An aspartate in a short loop, next to a proline, is the most distinctive residue of the site considered here on FlbD, a flagellar protein from Microbacterium. Beside it run strands bearing a mixture of charged, aromatic and small hydrophobic side chains. The binder is an antibody Fv, mutated in successive candidates that are each built on, and compared with, the best design so far, called the incumbent. All structures and effects on binding described here are computed estimates, and none has been measured.

Target sequence, possibly a single domain of the protein: MITVTRLDHTRFAVNPDLVERIQESPDTTLHMIDGHVYVISESMDAVIDLIVTYRARVLSAAQAMTGVPITGESVDGRAEV

Starting Fv: VH: QVQLVQSGAEVKKPGSSVKVSCKASGGSSDVLYISWVRQAPGQGLEWMGWILLARGSTNYAQKFQGRVIITADESSNTAYMELNSLKSEDTAVYYCAKLPTTTVNGHPEITGPYLDIWGQGTMVTVSS VL: DIVLTQTPLSLPVSLGDQASISCRSSQSLLTSSGSNRLHWYLQKPGQSPKLLIYKASNRASGVPDRFSGSGSGTDFTLKISRVEAEDLGVYFCSQDDYTFPHTFGAGTKLELK

A model of the two together, with the target as the first chain:
């Protein structure tokens, strides 16, 4: 889920997997696969960054659950720690 | 249900300008995109441009860029289309139209990408 | 620019005939979600256009079952199974580029022989 802002300044969460297209003409609109269109205050680039950050957080959380460091600074695959 | 009511017919001379109004009977300006579409006698439909009432942000069809000015008065829920340097070829019916909207949990939303509600049209005749 | 080409431009019919109107797009209107960004409008004499079919095949509210839309990508068809007097007028296909800009076909006039 990513959080975006309506033009009345209220916030809501949207599932980025259900966004078919982001358009900026010139207002930013999220075109949902069900045909709904959300008019939002964030720029297209800001929404893309929110989606990238969301996916990065999912990967980081998954790695934290396994105990494997995200940075990969271990050069030795036999660590007993 | 939102309705669109346009200003009355106009007769203009070549080289003058015309300004047509389109008043929405409700709806939230935050999702109220008003498109302008014209139809010359016996001809098809031409999309001219659109405006979002809440921001006054516009997008114009390339053919009309530089000749059309679309504006809004958010307080009255009214859009205006001004066409400058009129020629006889500009004789047409001018329509305004909107996207479908609904209210979900007190928030207005656009529910489709097509023009579902059209104004009654405004005949503009350009003759010497 | 997306160009919509309608055929025929004039379609003379008798009441009760089946009618078929074609719309061809210069670019695919098929979206990544599998829907088509093509719509049909009917303009009856002296009236503003009214939505008939959206997303190629979905009838708008109040549109009779005798109207059906089909096609995908670049080739689309509107069919009327039995033409009635109230169906006479000009039919336009239209595309949206996710709401903006809109373009229209030149129209097909459905008229009595």
């Amino acid at each position: 889920m990513i959080t975006v802002t309506r033009l009345d300044h209220t916030r809501f969460a949207v599932n980025p997997d259900l966004v078919e297209r982001i358009q900026e003409s010139p207002d930013t609109t999220l075109h949902m696969i069900d045909g709904h269109v959300y008019v939002i205050s964030e720029s297209m680039d800001a929404v893309i960054d929110l989606i990238v950050t969301y996916r990065a957080r999912v990967l980081s959380a998954a790695q934290a659950m396994t105990g494997v460091p995200i940075t990969g600074e271990s050069v030795d695959g036999r660590a007993e720690v | 249900q939102v309705q669109l009511v346009q200003s009355g017919a106009e007769v203009k001379k070549p080289g003058s300008s015309v300004k047509v109004s389109c008043k929405a009977s409700g709806g939230s300006s935050d999702v109220l995109y008003i498109s302008w579409v014209r139809q010359a006698p016996g001809q098809g439909l031409e999309w001219m441009g659109w405006i979002l009432l809440a921001r006054g942000s516009t997008n114009y069809a390339q053919k009309f860029q530089g000749r059309v000015i679309i504006t809004a008065d958010e307080s009255s829920n009214t859009a205006y289309m001004e066409l400058n340097s009129l020629k006889s070829e500009d004789t047409a019916v001018y329509y305004c139209a909107k996207l479908p909207t609904t209210t979900v949990n007190g928030h207005p939303e656009i529910t489709g990408p097509y023009l579902d509600i059209w104004g009654q049209g405004t005949m503009v005749t350009v003759s010497s | 620019d997306i160009v919509l080409t309608q055929t025929p431009l004039s379609l003379p019919v008798s009441l009760g005939d089946q009618a078929s109107i074609s719309c061809r797009s210069s670019q695919s209107l098929l979206t990544s979600s599998g829907s088509n960004r093509l719509h049909w409008y009917l303009q009856k004499p002296g009236q503003s256009p009214k939505l008939l079919i959206y997303k190629a095949s979905n009838r708008a509210s109040g549109v009779p079952d005798r109207f059906s839309g089909s096609g995908s990508g670049t080739d689309f068809t509107l069919k009327i199974s039995r033409v009635e007097a109230e169906d006479l007028g000009v039919y336009f296909c239209s595309q949206d580029d996710y709401t903006f800009p809109h373009t229209f076909g030149a129209g097909t006039k459905l008229e009595l022989k």

Heavy-chain residues carry the prefix H: and light-chain residues L:, while target residues have no prefix. Numbering is sequential along each chain. In the starting model, CDR-H2 meets the loop containing Pro26 and Asp27, CDR-H3 lies along Gly35 to Tyr38, and the light chain covers Glu20, Arg21, Gln23 and His31.

The first candidate combines H:Ser57→His, H:Thr58→Trp and L:Tyr98→Gln, and is disfavored by the calculation. In CDR-L3, L:Tyr98 lies against Glu20, Arg21, Gln23 and His31, whereas glutamine only grazes Arg21. In CDR-H2, the histidine keeps the serine's contact with Pro26 and hydrogen bond to Asp27, and the tryptophan, like the threonine, hardly reaches Pro26. L:Arg37 gains a salt bridge to Glu20, but H:Arg55 loses its own to Asp27, and H:Leu52 leaves that aspartate. Losing the broad aromatic contact and this salt bridge plausibly outweighs the gains, although no single mutation can be blamed.

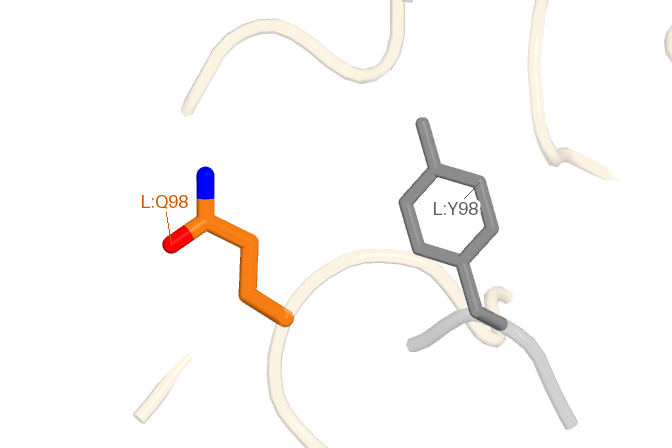
L:Tyr98→Gln, with the old binder laid onto the new pose, the old side chain gray and the new one orange; target residues, blue in these close-ups, are too distant to be drawn here. Dashes in these pictures mark polar contacts in a single prediction; the discussion ignores those that don't recur across predictions.

With H:His107→Arg and L:Ser32→Leu, predicted binding is weaker. H:His107 in CDR-H3 rests on Arg6 and Thr10. Arginine retains that packing and adds a salt bridge to Asp8 and a hydrogen bond to Thr10, but it also brings a positive charge close to Arg6. The leucine in CDR-L1 gives up the serine's faint contact with Glu20, and H:Thr111 comes off His36. Repulsion from Arg6 may offset the new salt bridge, so the charges surrounding an intended partner deserve attention too.

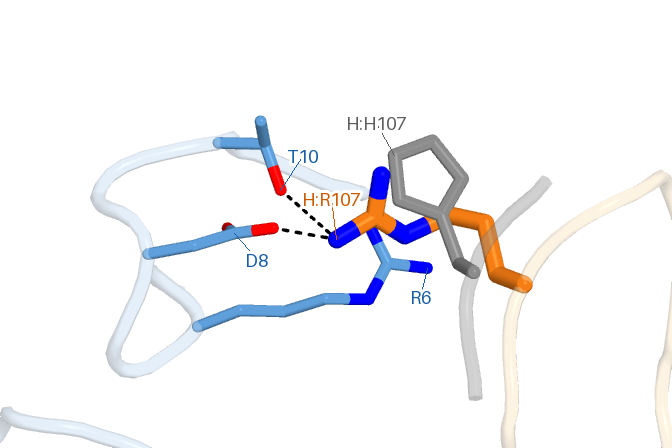
H:His107→Arg, shown with Arg6, Asp8 and Thr10.

The next candidate carries H:Gly112→Arg, L:Ser32→Ile and L:Tyr98→Trp, and the calculation disfavors it. H:Gly112 in CDR-H3 forms a backbone-to-backbone hydrogen bond with Gly35, which arginine exchanges for a bond to the backbone of Asp34. The tryptophan stays on His31 and reaches Ser25, Thr29 and Val37, but abandons Glu20, Arg21 and Gln23. The isoleucine remains as marginal to Glu20 as the serine. A new salt bridge from H:Glu109 to Arg6 comes with lost packing on Leu7 and Pro26. Both glutamine and tryptophan at L:98 forfeit most of the tyrosine's contacts, suggesting that its particular shape suits this surface.

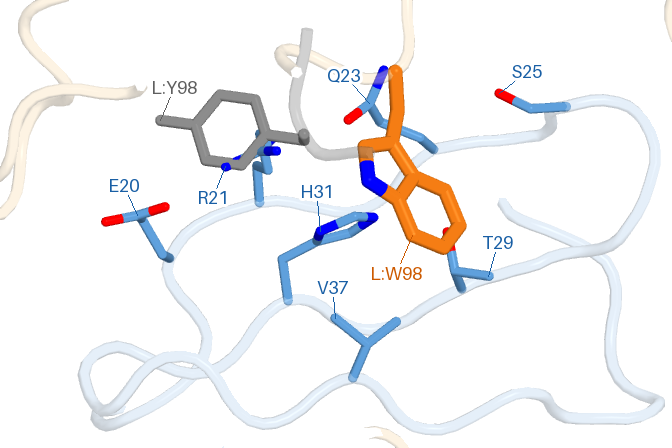
L:Tyr98→Trp, shown with Glu20, Arg21, Gln23, Ser25, Thr29, His31 and Val37.

H:Tyr33→His, H:Ile110→Asn and H:Gly112→Pro together are strongly disfavored by the calculation. The model cannot place this Fv reliably, so only the former contacts can be read. H:Tyr33 in CDR-H1 lightly brushes Asp27, Thr29 and Val39. H:Ile110 pairs its backbone with Val37 and packs against it, while H:Gly112 pairs with Gly35. Asparagine is a poor hydrophobic partner for valine, and proline restricts the backbone and lacks an amide hydrogen, so disrupted pairing between CDR-H3 and the target strand is a reasonable inference.

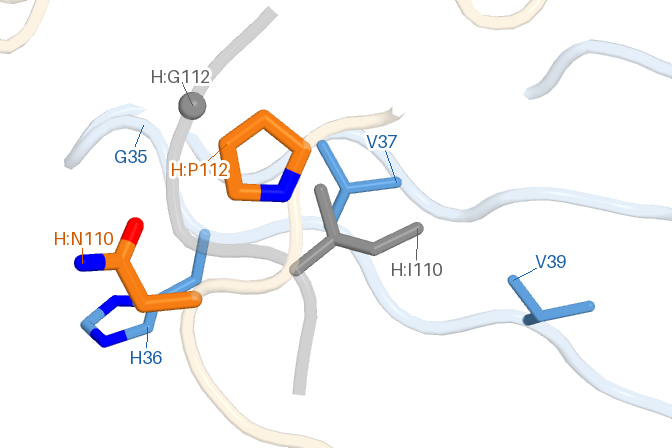
H:Ile110→Asn and H:Gly112→Pro, shown with Gly35, His36, Val37 and Val39.

For H:Leu52→Arg with H:Asn59→Arg, both in CDR-H2, predicted binding is much weaker. In the incumbent, H:Leu52 packs against Asp27 and H:Asn59 just reaches Ser25. Arginine might seem a natural partner for the aspartate, but no dependable pose emerges. Asp27 already pairs with H:Arg55, and further long side chains may simply not fit around it.

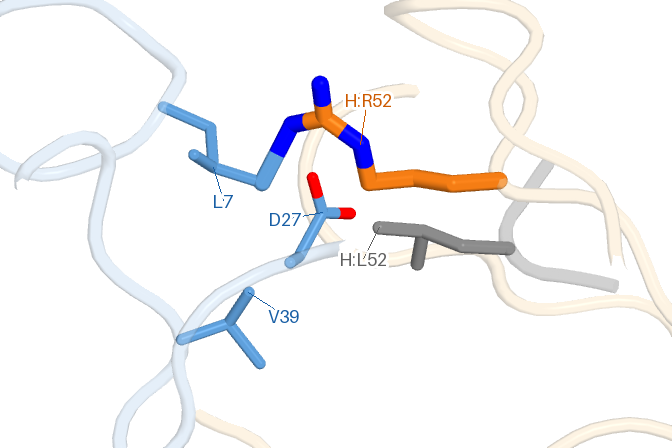
H:Leu52→Arg, shown with Leu7, Asp27 and Val39.

Introducing H:Asp30→Leu, H:Thr58→Ile and L:Ser33→Arg leaves predicted binding essentially unchanged. H:Asp30 in CDR-H1 rests on Leu7 with its negative charge near Asp8, and leucine packs on both without that repulsion. The isoleucine remains peripheral to Pro26. In CDR-L1, arginine trades the serine's hydrogen bonds to Glu20 for bonds to the backbone of Asp17 and Val19, while packing on Glu20 and Ile33. Contacts with Asp27, His36 and Arg21 are lost elsewhere. Gains and losses seem to cancel, and the starting design remains the incumbent.

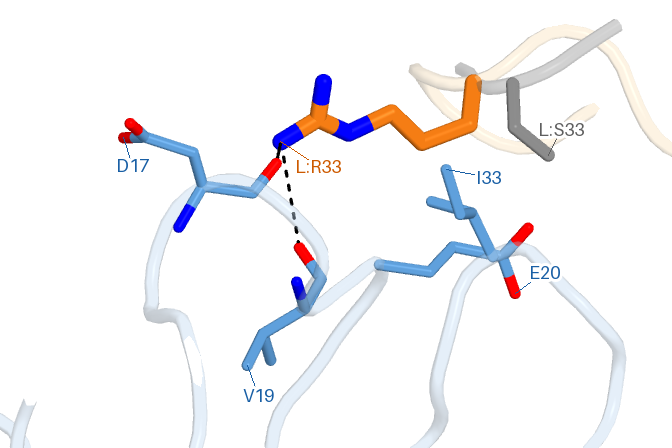
L:Ser33→Arg, shown with Asp17, Val19, Glu20 and Ile33.

The calculation strongly disfavors the pairing of H:Leu52→Phe with L:Ser35→Val. No reliable complex is obtained. L:Ser35 in CDR-L1 has only a glancing contact with Glu20 to lose, so suspicion falls more on H:52, where a rigid ring may not fit as leucine does against Asp27. An effect of valine on the shape of CDR-L1 cannot be excluded.

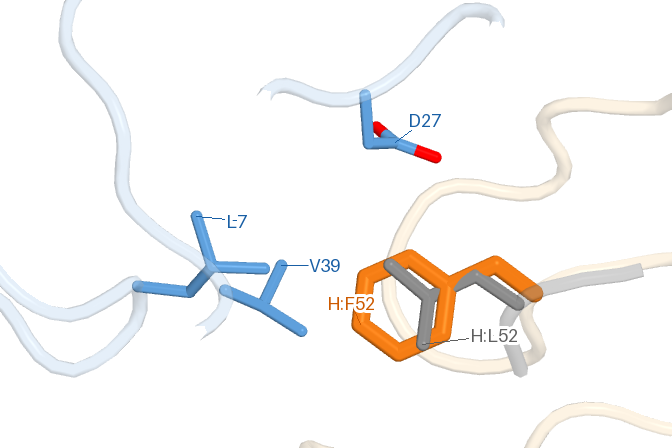
H:Leu52→Phe, shown with Leu7, Asp27 and Val39.

H:Tyr33→Phe and H:Leu52→Val give far weaker predicted binding. Both mutations are conservative, one removing a hydroxyl near Asp27 and the other shortening the side chain that rests on it, yet the pose becomes uncertain. Excess bulk cannot be the explanation here. The surroundings of Asp27 may require a precise shape, a polar hydroxyl, or both.

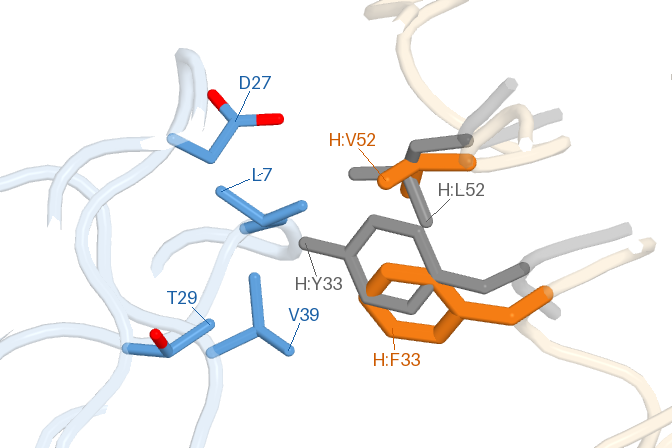
H:Tyr33→Phe and H:Leu52→Val, shown with Leu7, Asp27, Thr29 and Val39.

A candidate with L:Leu30→Val, L:Ser33→Gly and L:Thr99→Ser is favored by the calculation and becomes the incumbent. Neither residue at L:30 contacts the target steadily, and serine at L:99 loses the threonine's slight touch on His31. The glycine keeps a backbone hydrogen bond to Glu20 but gives up the serine's side-chain bond and its packing on Ile33. L:Thr31 also leaves Glu20. The gains lie elsewhere: the backbones of L:Asp97 and L:Tyr98 bond to Arg21 and Gln23, respectively, and H:Glu109 replaces packing on His36 with a hydrogen bond. The smaller side chains may let the light-chain loops settle differently, though their individual contributions are unresolved.

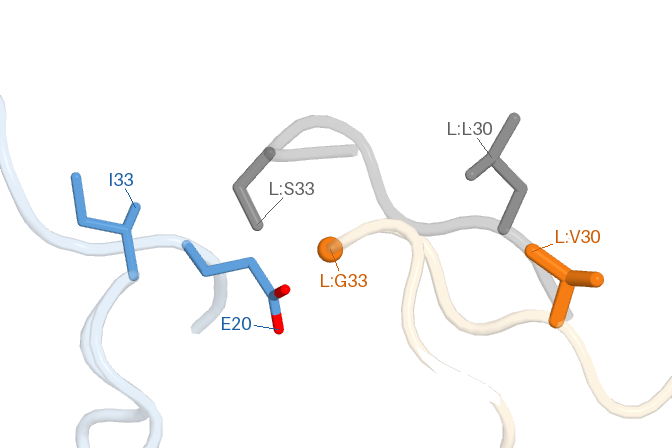
L:Ser33→Gly and L:Leu30→Val, shown with Glu20 and Ile33.

On this new incumbent, H:Asp30→Tyr, H:Leu52→Trp and H:Arg55→His are heavily disfavored by the calculation. The model finds no trustworthy arrangement. Before mutation, H:Asp30 and H:Arg55 both lean on Leu7, and H:Leu52 and H:Arg55 both engage Asp27. Histidine is shorter than arginine and mostly uncharged, so it is unlikely to preserve the salt bridge, and the new rings probably alter the fit between these two target loops.

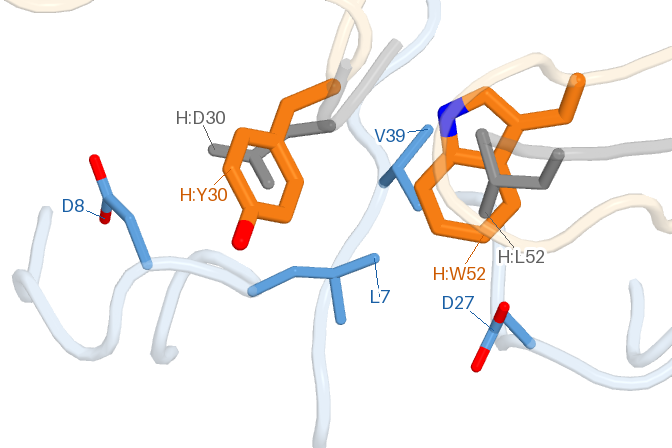
H:Leu52→Trp and H:Asp30→Tyr, shown with Leu7, Asp8, Asp27 and Val39.

Predicted binding is far weaker with H:Asp30→Glu, H:Tyr33→Leu and H:Glu109→Asp. In the incumbent, H:Tyr33 now forms a hydrogen bond to Asp27, which leucine cannot supply. H:Glu109 bonds to His36 and packs on Tyr38, contacts that a shorter aspartate may not reach, while glutamate at H:30 retains the negative charge that lies near Asp8. These explanations are inferred from the old contacts, since the mutant has no well-defined pose.

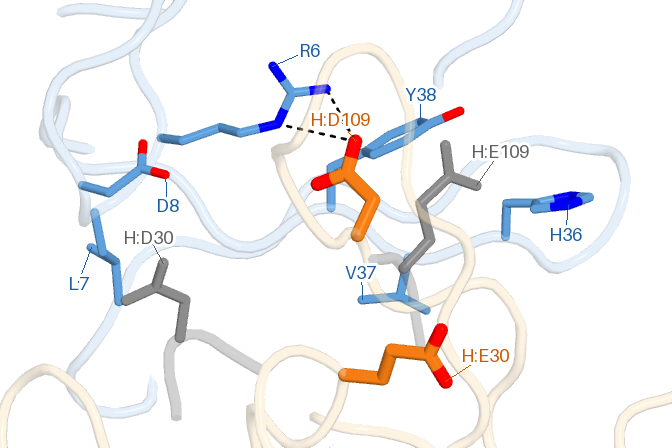
H:Glu109→Asp and H:Asp30→Glu, shown with Arg6, Leu7, Asp8, His36, Val37 and Tyr38.

When H:Leu52→Phe is combined with H:Thr111→Ala, the candidate is strongly disfavored by the calculation. Alanine trims the CDR-H3 side chain that rests on His36, and phenylalanine replaces the leucine against Asp27. The complex again cannot be modelled with confidence. The same result with two different accompanying mutations points toward the phenylalanine, without isolating it.

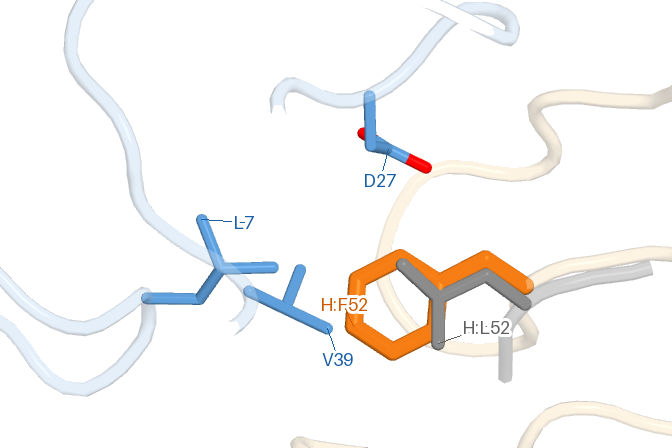
H:Leu52→Phe, shown with Leu7, Asp27 and Val39.

H:Thr102→Ile and L:Pro101→Arg yield stronger predicted binding, and both are carried forward into the new incumbent. Position H:102 in CDR-H3 only skims His36 before and after, and L:101 in CDR-L3 has no lasting target contact in either form. Around them, H:Tyr33 gains packing on Val39, H:Trp50 settles on Ser25, and L:Thr31 recovers its hydrogen bond to Glu20. H:Leu52 eases away from Asp27, and the bonds from H:Glu109 to His36 and from L:Gly33 to Glu20 disappear. The mutated residues' own contacts do not explain the improvement, which may arise indirectly through loop conformation.

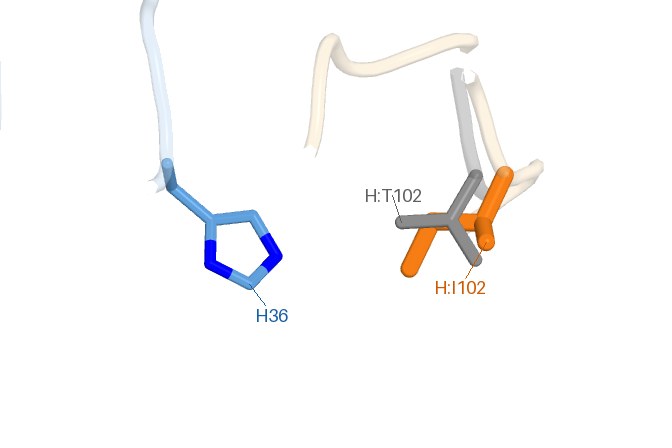
H:Thr102→Ile, shown with His36.

With H:Arg55→Lys and L:Ser99→Arg, predicted binding stays about level, and the incumbent is retained. Lysine preserves both the packing on Leu7 and the salt bridge to Asp27, suggesting that a long, positive side chain is what matters at H:55. L:Ser99, which in this incumbent forms hydrogen bonds to Gln23 and Ser25, gives way to an arginine that packs against them instead. H:Ser57 loses its contact with Pro26 and L:Phe100 its contact with Val37, at little apparent net cost.

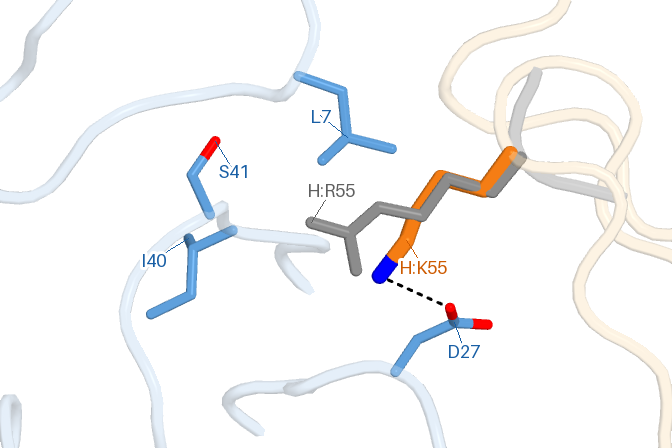
H:Arg55→Lys, shown with Leu7, Asp27, Ile40 and Ser41.

The combination of H:Tyr33→Lys, H:Leu52→Asp and H:Arg55→Lys is strongly disfavored by the calculation. No credible pose remains. Because lysine at H:55 is tolerated in the preceding candidate, the other two mutations are the likelier causes. One removes the tyrosine that bonds to Asp27 and packs on Val39. The other places a negative charge near Asp27, where leucine lightly touches Leu7, Asp27 and Val39.

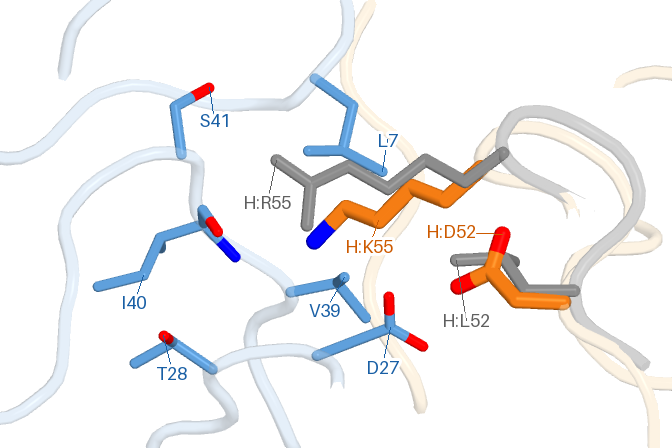
H:Arg55→Lys and H:Leu52→Asp, with the variant laid onto the earlier design's pose, shown with Leu7, Asp27, Thr28, Val39, Ile40 and Ser41.

The best design overall carries H:Thr102→Ile, L:Leu30→Val, L:Ser33→Gly, L:Thr99→Ser and L:Pro101→Arg. Its interface is modelled with confidence, and its predicted binding is much stronger than that of the starting Fv.

Final Fv: VH: QVQLVQSGAEVKKPGSSVKVSCKASGGSSDVLYISWVRQAPGQGLEWMGWILLARGSTNYAQKFQGRVIITADESSNTAYMELNSLKSEDTAVYYCAKLPTITVNGHPEITGPYLDIWGQGTMVTVSS VL: DIVLTQTPLSLPVSLGDQASISCRSSQSLVTSGGSNRLHWYLQKPGQSPKLLIYKASNRASGVPDRFSGSGSGTDFTLKISRVEAEDLGVYFCSQDDYSFRHTFGAGTKLELK

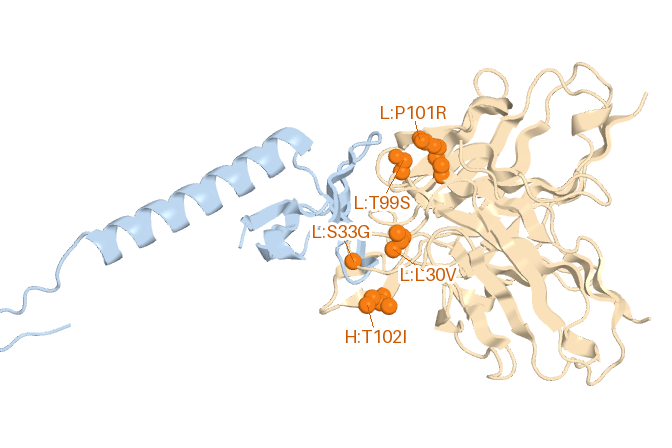
The whole final complex, with the target pale blue, the binder pale orange and the side chains that differ from the start as orange spheres.

Against this target, the predictions favor a binder that surrounds Asp27 with hydrogen-bond donors at H:Tyr33 and H:Ser57 and with arginine or lysine at H:55, whose long chain also covers Leu7. They favor keeping H:Leu52 despite its light final contacts. Every candidate that replaces it or H:Tyr33 loses a reliable pose, though always in the company of other mutations. Along the strand, the preferred arrangement has hydrophobic H:Ile110 paired with Val37, H:Glu109 on Tyr38 and H:Thr111 on His36, with H:His107 resting on Arg6 and Thr10. On the light-chain side, it has L:Tyr98 spanning Glu20, Arg21, Gln23 and His31, L:Phe100 on His31 and Val37, and small hydroxyl residues at L:31 and L:32 bonding to Glu20.

The calculations argue against reshaping the side chains at H:33 and H:52, replacing L:Tyr98 or H:Gly112, and bringing a positive charge next to Arg6. The predicted gains come from groups of mutations at the margins of the interface, which leave the side chains around Asp27 and Val37 in place.